Client: The target is a homeobox domain-containing protein from the leech Helobdella robusta, possibly just one domain of it.

Target sequence: RKKKTRTVFSRNQVFQLESIFDLKRYLSSSERAGLATTLRLTETQVKIWFQNRRNKWKRQIASELENTN

Starting 90-residue minibinder: SPEERRLRRYEMRVRRRFKKAIVRAMREARAAGLSELEALRRGIEAVERLTPKLLREVGNRSAKKRAIVARLGKQFGDYLAEKAEKYANQ

Folding the sequences together gives this model.
């Protein structure tokens, strides 16, 4: 059963997640599993991180393009 | 580090270049009465024209600067393509 606990990613974990996101916005299941093992995260934590990061990416670019009036 | 700061400043400049080129192209399309789908396509074309221009400006002097240009071009291009695809699949 899921607990009400925020995941706190270390600086190194965030750095590596961001580096991968710069190369690809979407991971396959095998890529996600491998990255989760490397970073000592669950596959769900990696999945959610990428979902949130994609939403941020889309919001940021949309805002940048609309706010340059 | 000093190199990291230089590359971050360069990244901000490249981001501004892409933003300006895209916004200009889309505004011109909208002002000409074109659809939002066509405006998005014009934005994609602006990314496709600016990317090789920026790569030529960097030349072979910095692999890291070339990587920044390619990465940002792909990020802006992927965003616009996803948005255009939504309109095209109506």
């Amino acid at each position: 059963r899921k607990k009400k606990t925020r995941t706190v990613f270390s600086r190194n974990q965030v750095f590596q997640l961001e580096s991968i996101f710069d190369l690809k916005r979407y991971l396959s299941s095998s890529e996600r599993a491998g990255l989760a093992t490397t970073l000592r995260l669950t596959e769900t934590q990696v999945k959610i991180w990428f979902q949130n990061r994609r939403n941020k990416w889309k919001r940021q670019i949309a805002s940048e393009l609309e706010n340059t009036n | 580090s000093p190199e990291e700061r230089r590359l971050r400043r360069y990244e901000m400049r490249v981001r501004r270049r892409f933003k300006k080129a895209i916004v200009r192209a889309m505004r011109e399309a909208r002002a000409a009465g074109l659809s939002e789908l066509e405006a998005l396509r014009r934005g994609i074309e602006a990314v496709e024209r600016l990317t090789p221009k920026l790569l030529r400006e960097v030349g072979n002097r910095s692999a890291k600067k070339r990587a920044i240009v390619a990465r940002l071009g792909k990020q802006f291009g992927d965003y616009l393509a996803e948005k255009a695809e939504k309109y095209a699949n109506q």

Where does the binder sit?

Consultant: Mainly along the target's helical stretch from W57 to L65, reaching T68 beyond it and a second patch at D22 and R25. The binder uses its first and third helices. All structures here are computed, so every effect on binding is a prediction rather than a measurement.

Client: The first variant is R15->P, in binder helix 1, where the arginine forms a salt bridge with target E64. What happens?

Consultant: It ranks worse than the start, and no reliable pose emerges. Proline cannot pair with the acid and probably disturbs the helix too.

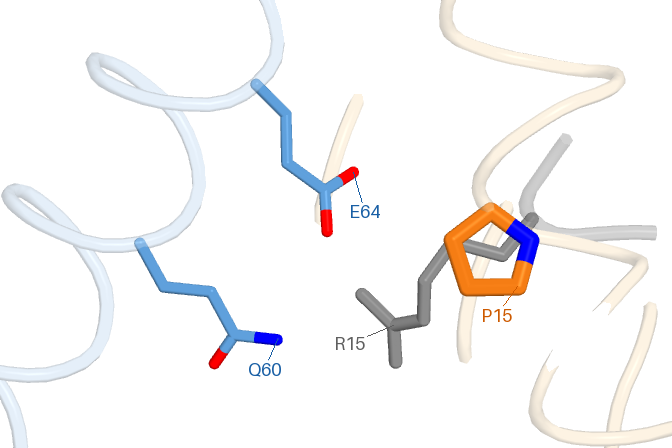
R15->P near target Q60 and E64, with the old side chain gray, the new one orange and target residues blue. Throughout, dashed lines are the polar contacts of just the one model drawn; some don't hold up in repeat predictions, and the text doesn't count them.

Client: What about I22->F with E82->K? Binder I22 rests against target L65, while E82, in helix 3, touches target W57 and pairs with K58.

Consultant: The pair is predicted to bind far more weakly, with its placement uncertain. Phenylalanine may crowd L65, and lysine may repel K58, but their effects cannot be separated.

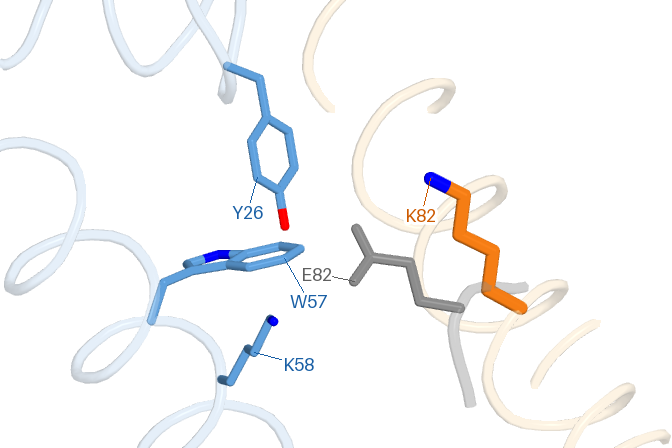
E82->K with target Y26, W57 and K58.

Client: Next is Y79->R. This helix 3 tyrosine lies against target W57, K58, I61, A62 and L65.

Consultant: The variant underperforms badly in silico and has no dependable pose. Arginine likely suits this largely nonpolar surface poorly, giving up a broad ring and bringing positive charge near K58.

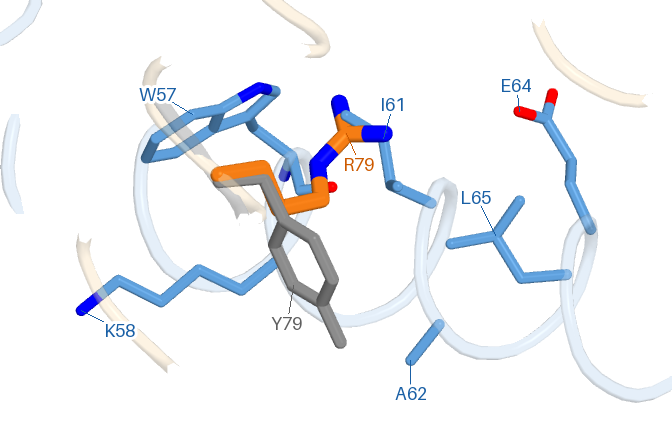
Y79->R overlaid on the earlier design's pose, with target W57, K58, I61, A62, E64 and L65.

Client: And Y79->R with E82->N, also changing the binder's partner for target K58?

Consultant: That is a much poorer predicted binder than the start, again without a settled pose. Y79->R causes a large drop alone, so all we learn about asparagine is that it offers no rescue.

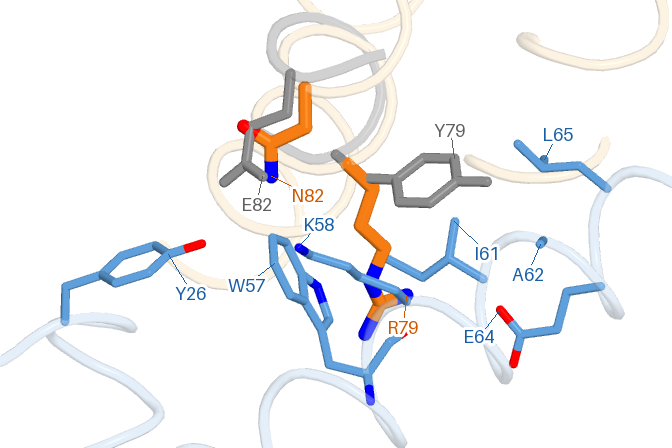
Y79->R and E82->N overlaid on the earlier design's pose, with target Y26, W57, K58, I61, A62, E64 and L65.

Client: Suppose both residues facing target W57 and K58 turn nonpolar, with Y79->I and E82->M?

Consultant: The variant ranks far worse, and its docking is unclear. Hydrophobicity alone seems insufficient: isoleucine lacks the ring's reach and methionine cannot form the salt bridge, though either could be responsible.

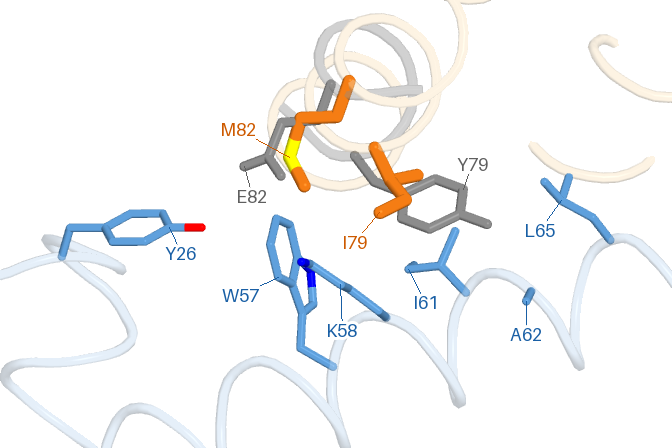
Y79->I and E82->M with target Y26, W57, K58, I61, A62 and L65.

Client: How about P2->E with F76->Y? Binder P2 has no consistent target contact, and F76, in helix 3, leans on target I61.

Consultant: This variant outperforms the start in silico and becomes the running best, so both mutations carry forward. Y76 keeps the I61 contact and adds a hydrogen bond to target E64, while E2 stays out of the interface. The new hydroxyl is the likelier explanation, although neither mutation is tested alone.

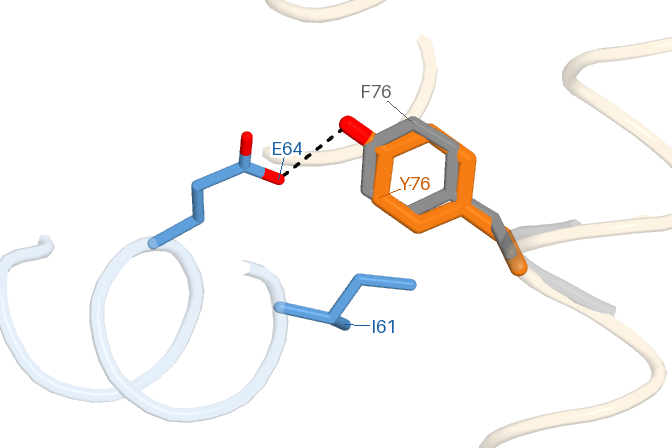
F76->Y with target I61 and E64.

Client: On that background, what does R15->E do to the position bridging to target E64?

Consultant: Predicted binding is much weaker, and no convincing pose remains. The mutation removes the salt bridge and presumably sets two acids against each other.

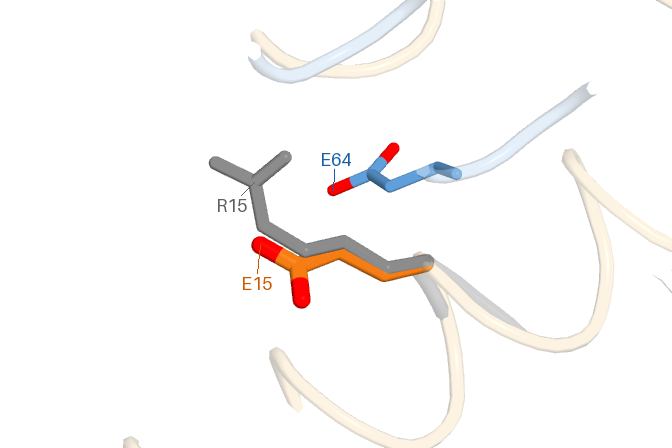
R15->E overlaid on the earlier design's pose, with target E64.

Client: Now Q75->R with Y79->R. Binder Q75, in helix 3, only grazes target D22, R25, W57 and I61, while Y79 covers the patch from W57 to L65.

Consultant: It falls far below the running best in the ranking, with no trustworthy pose. Given the earlier result for Y79->R alone, losing the tyrosine could account for that.

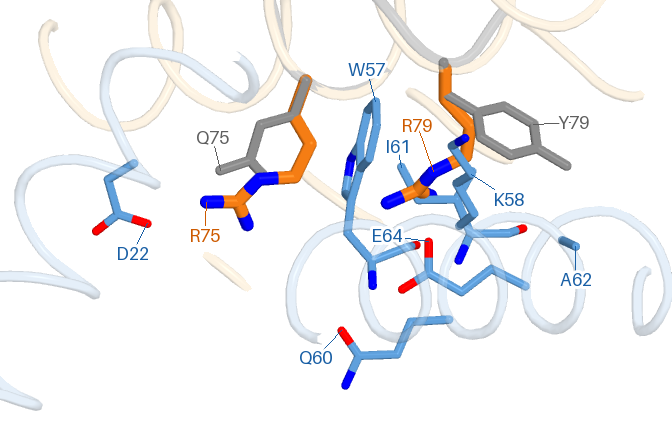
Q75->R and Y79->R overlaid on the earlier design's pose, with target D22, W57, K58, Q60, I61, A62 and E64.

Client: What of K19->Y with Y79->L? Binder K19, in helix 1, touches target E64 and T68, and Y79 sits on that same patch.

Consultant: Together they make a far poorer predicted binder that cannot be placed with confidence. Leucine may cover too little of the patch, or tyrosine may be too bulky at position 19.

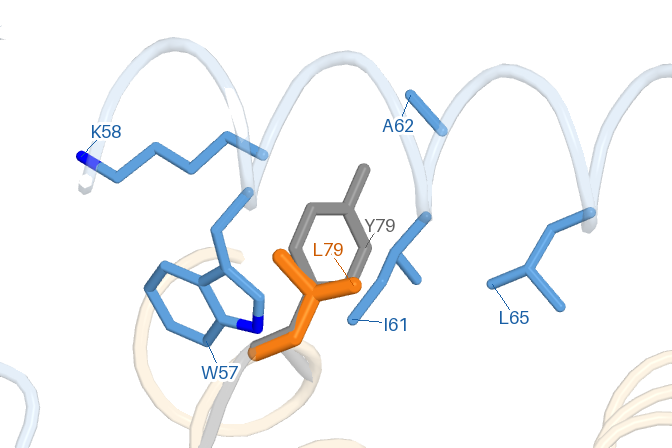
Y79->L overlaid on the earlier design's pose, with target W57, K58, I61, A62 and L65.

Client: And R15->Y, putting a ring in place of target E64's salt-bridge partner?

Consultant: It underperforms the running best by a wide margin in silico, leaving the pose unresolved. Proline, glutamate and tyrosine all lack arginine's positive charge, which suggests the salt bridge matters.

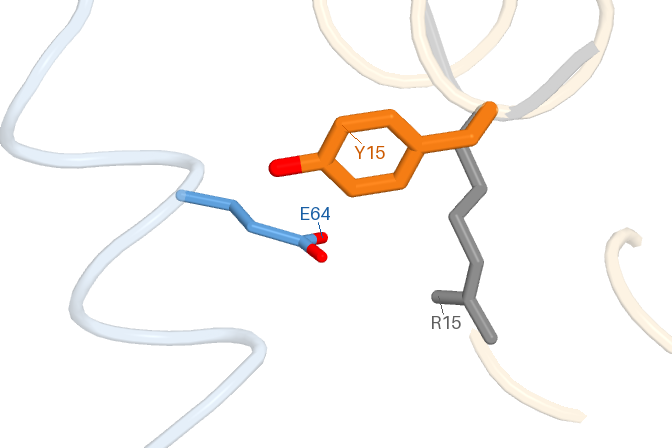
R15->Y overlaid on the earlier design's pose, with target E64.

Client: Then Y76->Q with Y79->M? Binder Y76 contacts target I61 and hydrogen-bonds to E64, and Y79 also touches I61 and its neighbors.

Consultant: This variant is expected to bind far more weakly and finds no clear pose. Flexible chains probably cover the surface around I61 less well than two rings, but the loss cannot be assigned to either mutation.

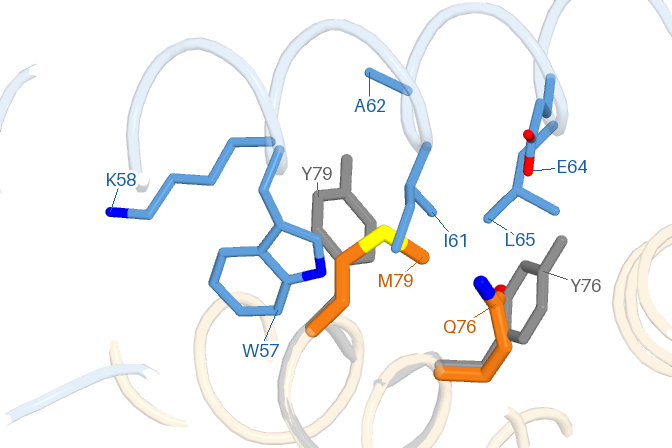
Y76->Q and Y79->M overlaid on the earlier design's pose, with target W57, K58, I61, A62, E64 and L65.

Client: What happens with I22->N, where the binder's isoleucine meets target L65?

Consultant: It ranks much worse. N22 still touches L65, and binder K19 now does too, so contact persists. The likely problem is its quality, since a polar amide is a poor partner for leucine.

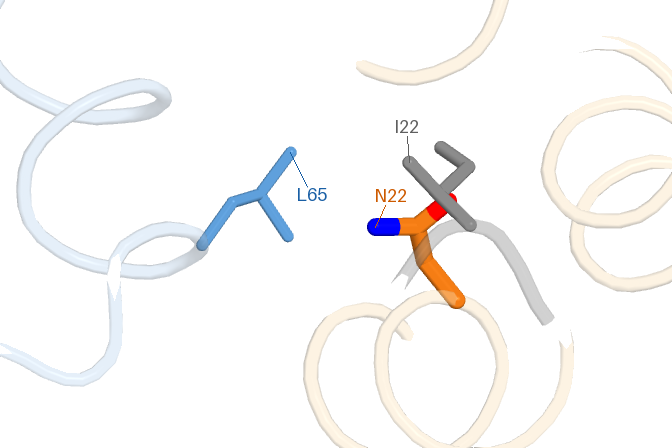
I22->N with target L65.

Client: How does Q75->R fare alone, given the glutamine's light contact around target D22 and W57?

Consultant: It ranks about level with the running best and is not kept. R75 forms a salt bridge with target D22, lies against W57 and makes a backbone hydrogen bond to it. However, it also approaches the target's positive R25 and R53, which may cancel the gains.

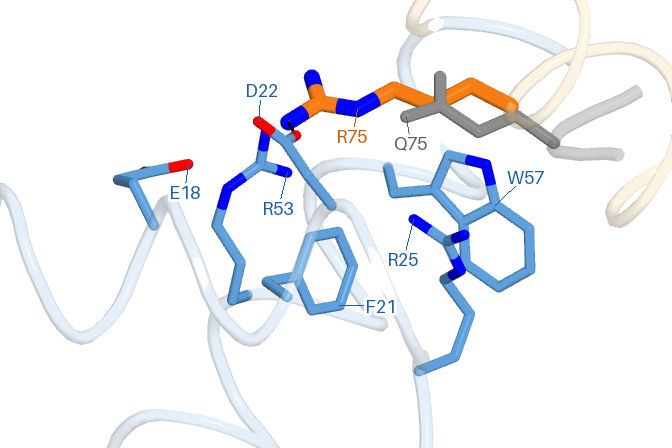
Q75->R with target E18, F21, D22, R25, R53 and W57.

Client: And K19->A, shortening the binder side chain that touches target E64 and T68?

Consultant: It is predicted to bind far more tightly and becomes the running best. A19 keeps the T68 contact and binder K20 gains one, while binder Y79 loses touch with target L65. A small side chain may let helix 1 settle more comfortably, though these contacts do not fully explain so large a gain.

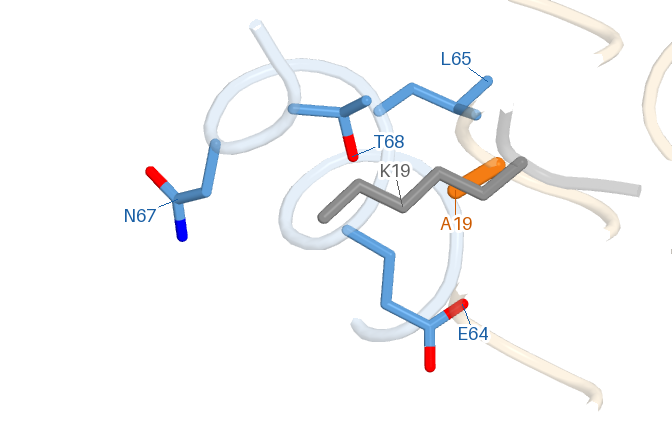
K19->A with target E64, L65, N67 and T68.

Client: What about K65->E? This binder lysine in helix 3 makes no lasting contact with the target.

Consultant: Predicted binding is essentially unchanged, so the lysine stays. The glutamate makes no steady contact either, and is presumably too distant for the charge reversal to matter.

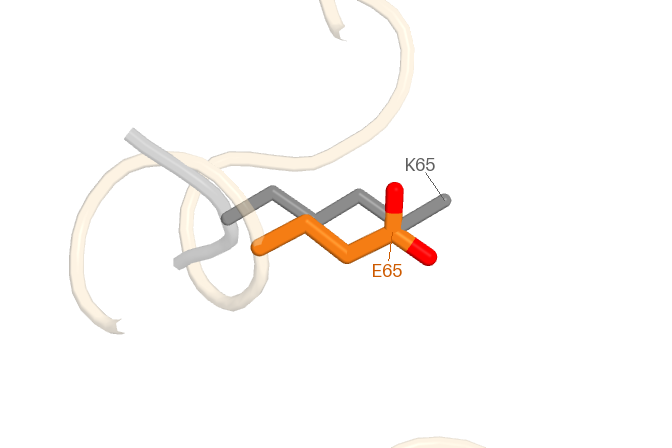
K65->E, with no target residue close enough to be drawn.

Client: And Q75->A? In the running best, the glutamine rests on target W57 and makes a backbone hydrogen bond to it.

Consultant: This is a better predicted binder, and the mutation is kept. A75 retains the hydrogen bond without the packing, and binder K74 gains contact with target L23. A long side chain seems unnecessary here, and trimming it may help helix 3 seat itself.

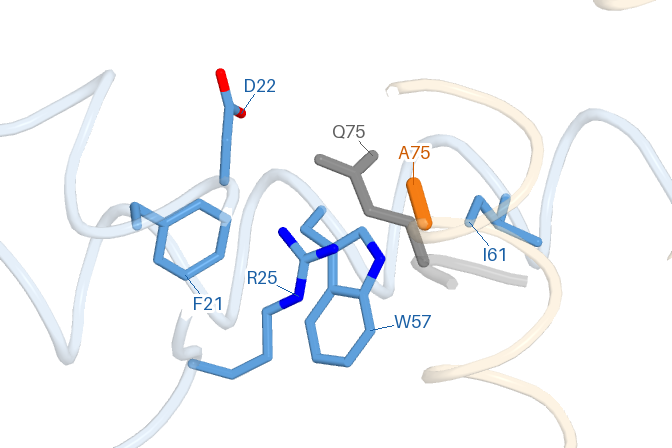
Q75->A with target F21, D22, R25, W57 and I61.

Client: Which design is best overall?

Consultant: The one combining P2->E, K19->A, Q75->A and F76->Y. It ranks far better than the start, and its interface is predicted with confidence.

Final sequence: SEEERRLRRYEMRVRRRFAKAIVRAMREARAAGLSELEALRRGIEAVERLTPKLLREVGNRSAKKRAIVARLGKAYGDYLAEKAEKYANQ

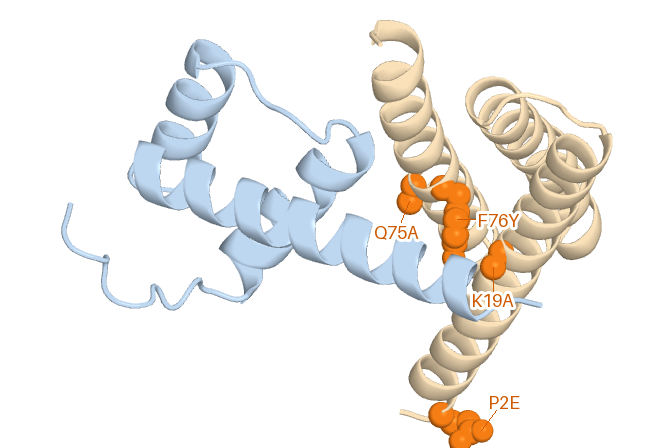
The whole final complex, with the target pale blue, the binder pale orange and side chains that differ from the start as orange spheres.

Client: So what does this target want from a binder?

Consultant: The predictions favor nonpolar cover for the target's W57-to-L65 face: tyrosine at binder position 79, a ring at 76, and isoleucine at 22 against L65. For target E64, they favor arginine at binder 15, probably helped by a tyrosine hydroxyl at 76. At binder 19 and 75, alanine does best among the residues tried.

Around the edges, the final model pairs binder D78 with target R25 and binder E82 with target K58, while binder R27 hydrogen-bonds to the backbone of target T68 and N69. None of these is tested alone, so their importance is less certain.

The predictions argue against replacing binder Y79, removing the positive charge at 15, or putting a polar residue at 22. They also show no net reward for arginine at 75, where target D22 has positively charged neighbors.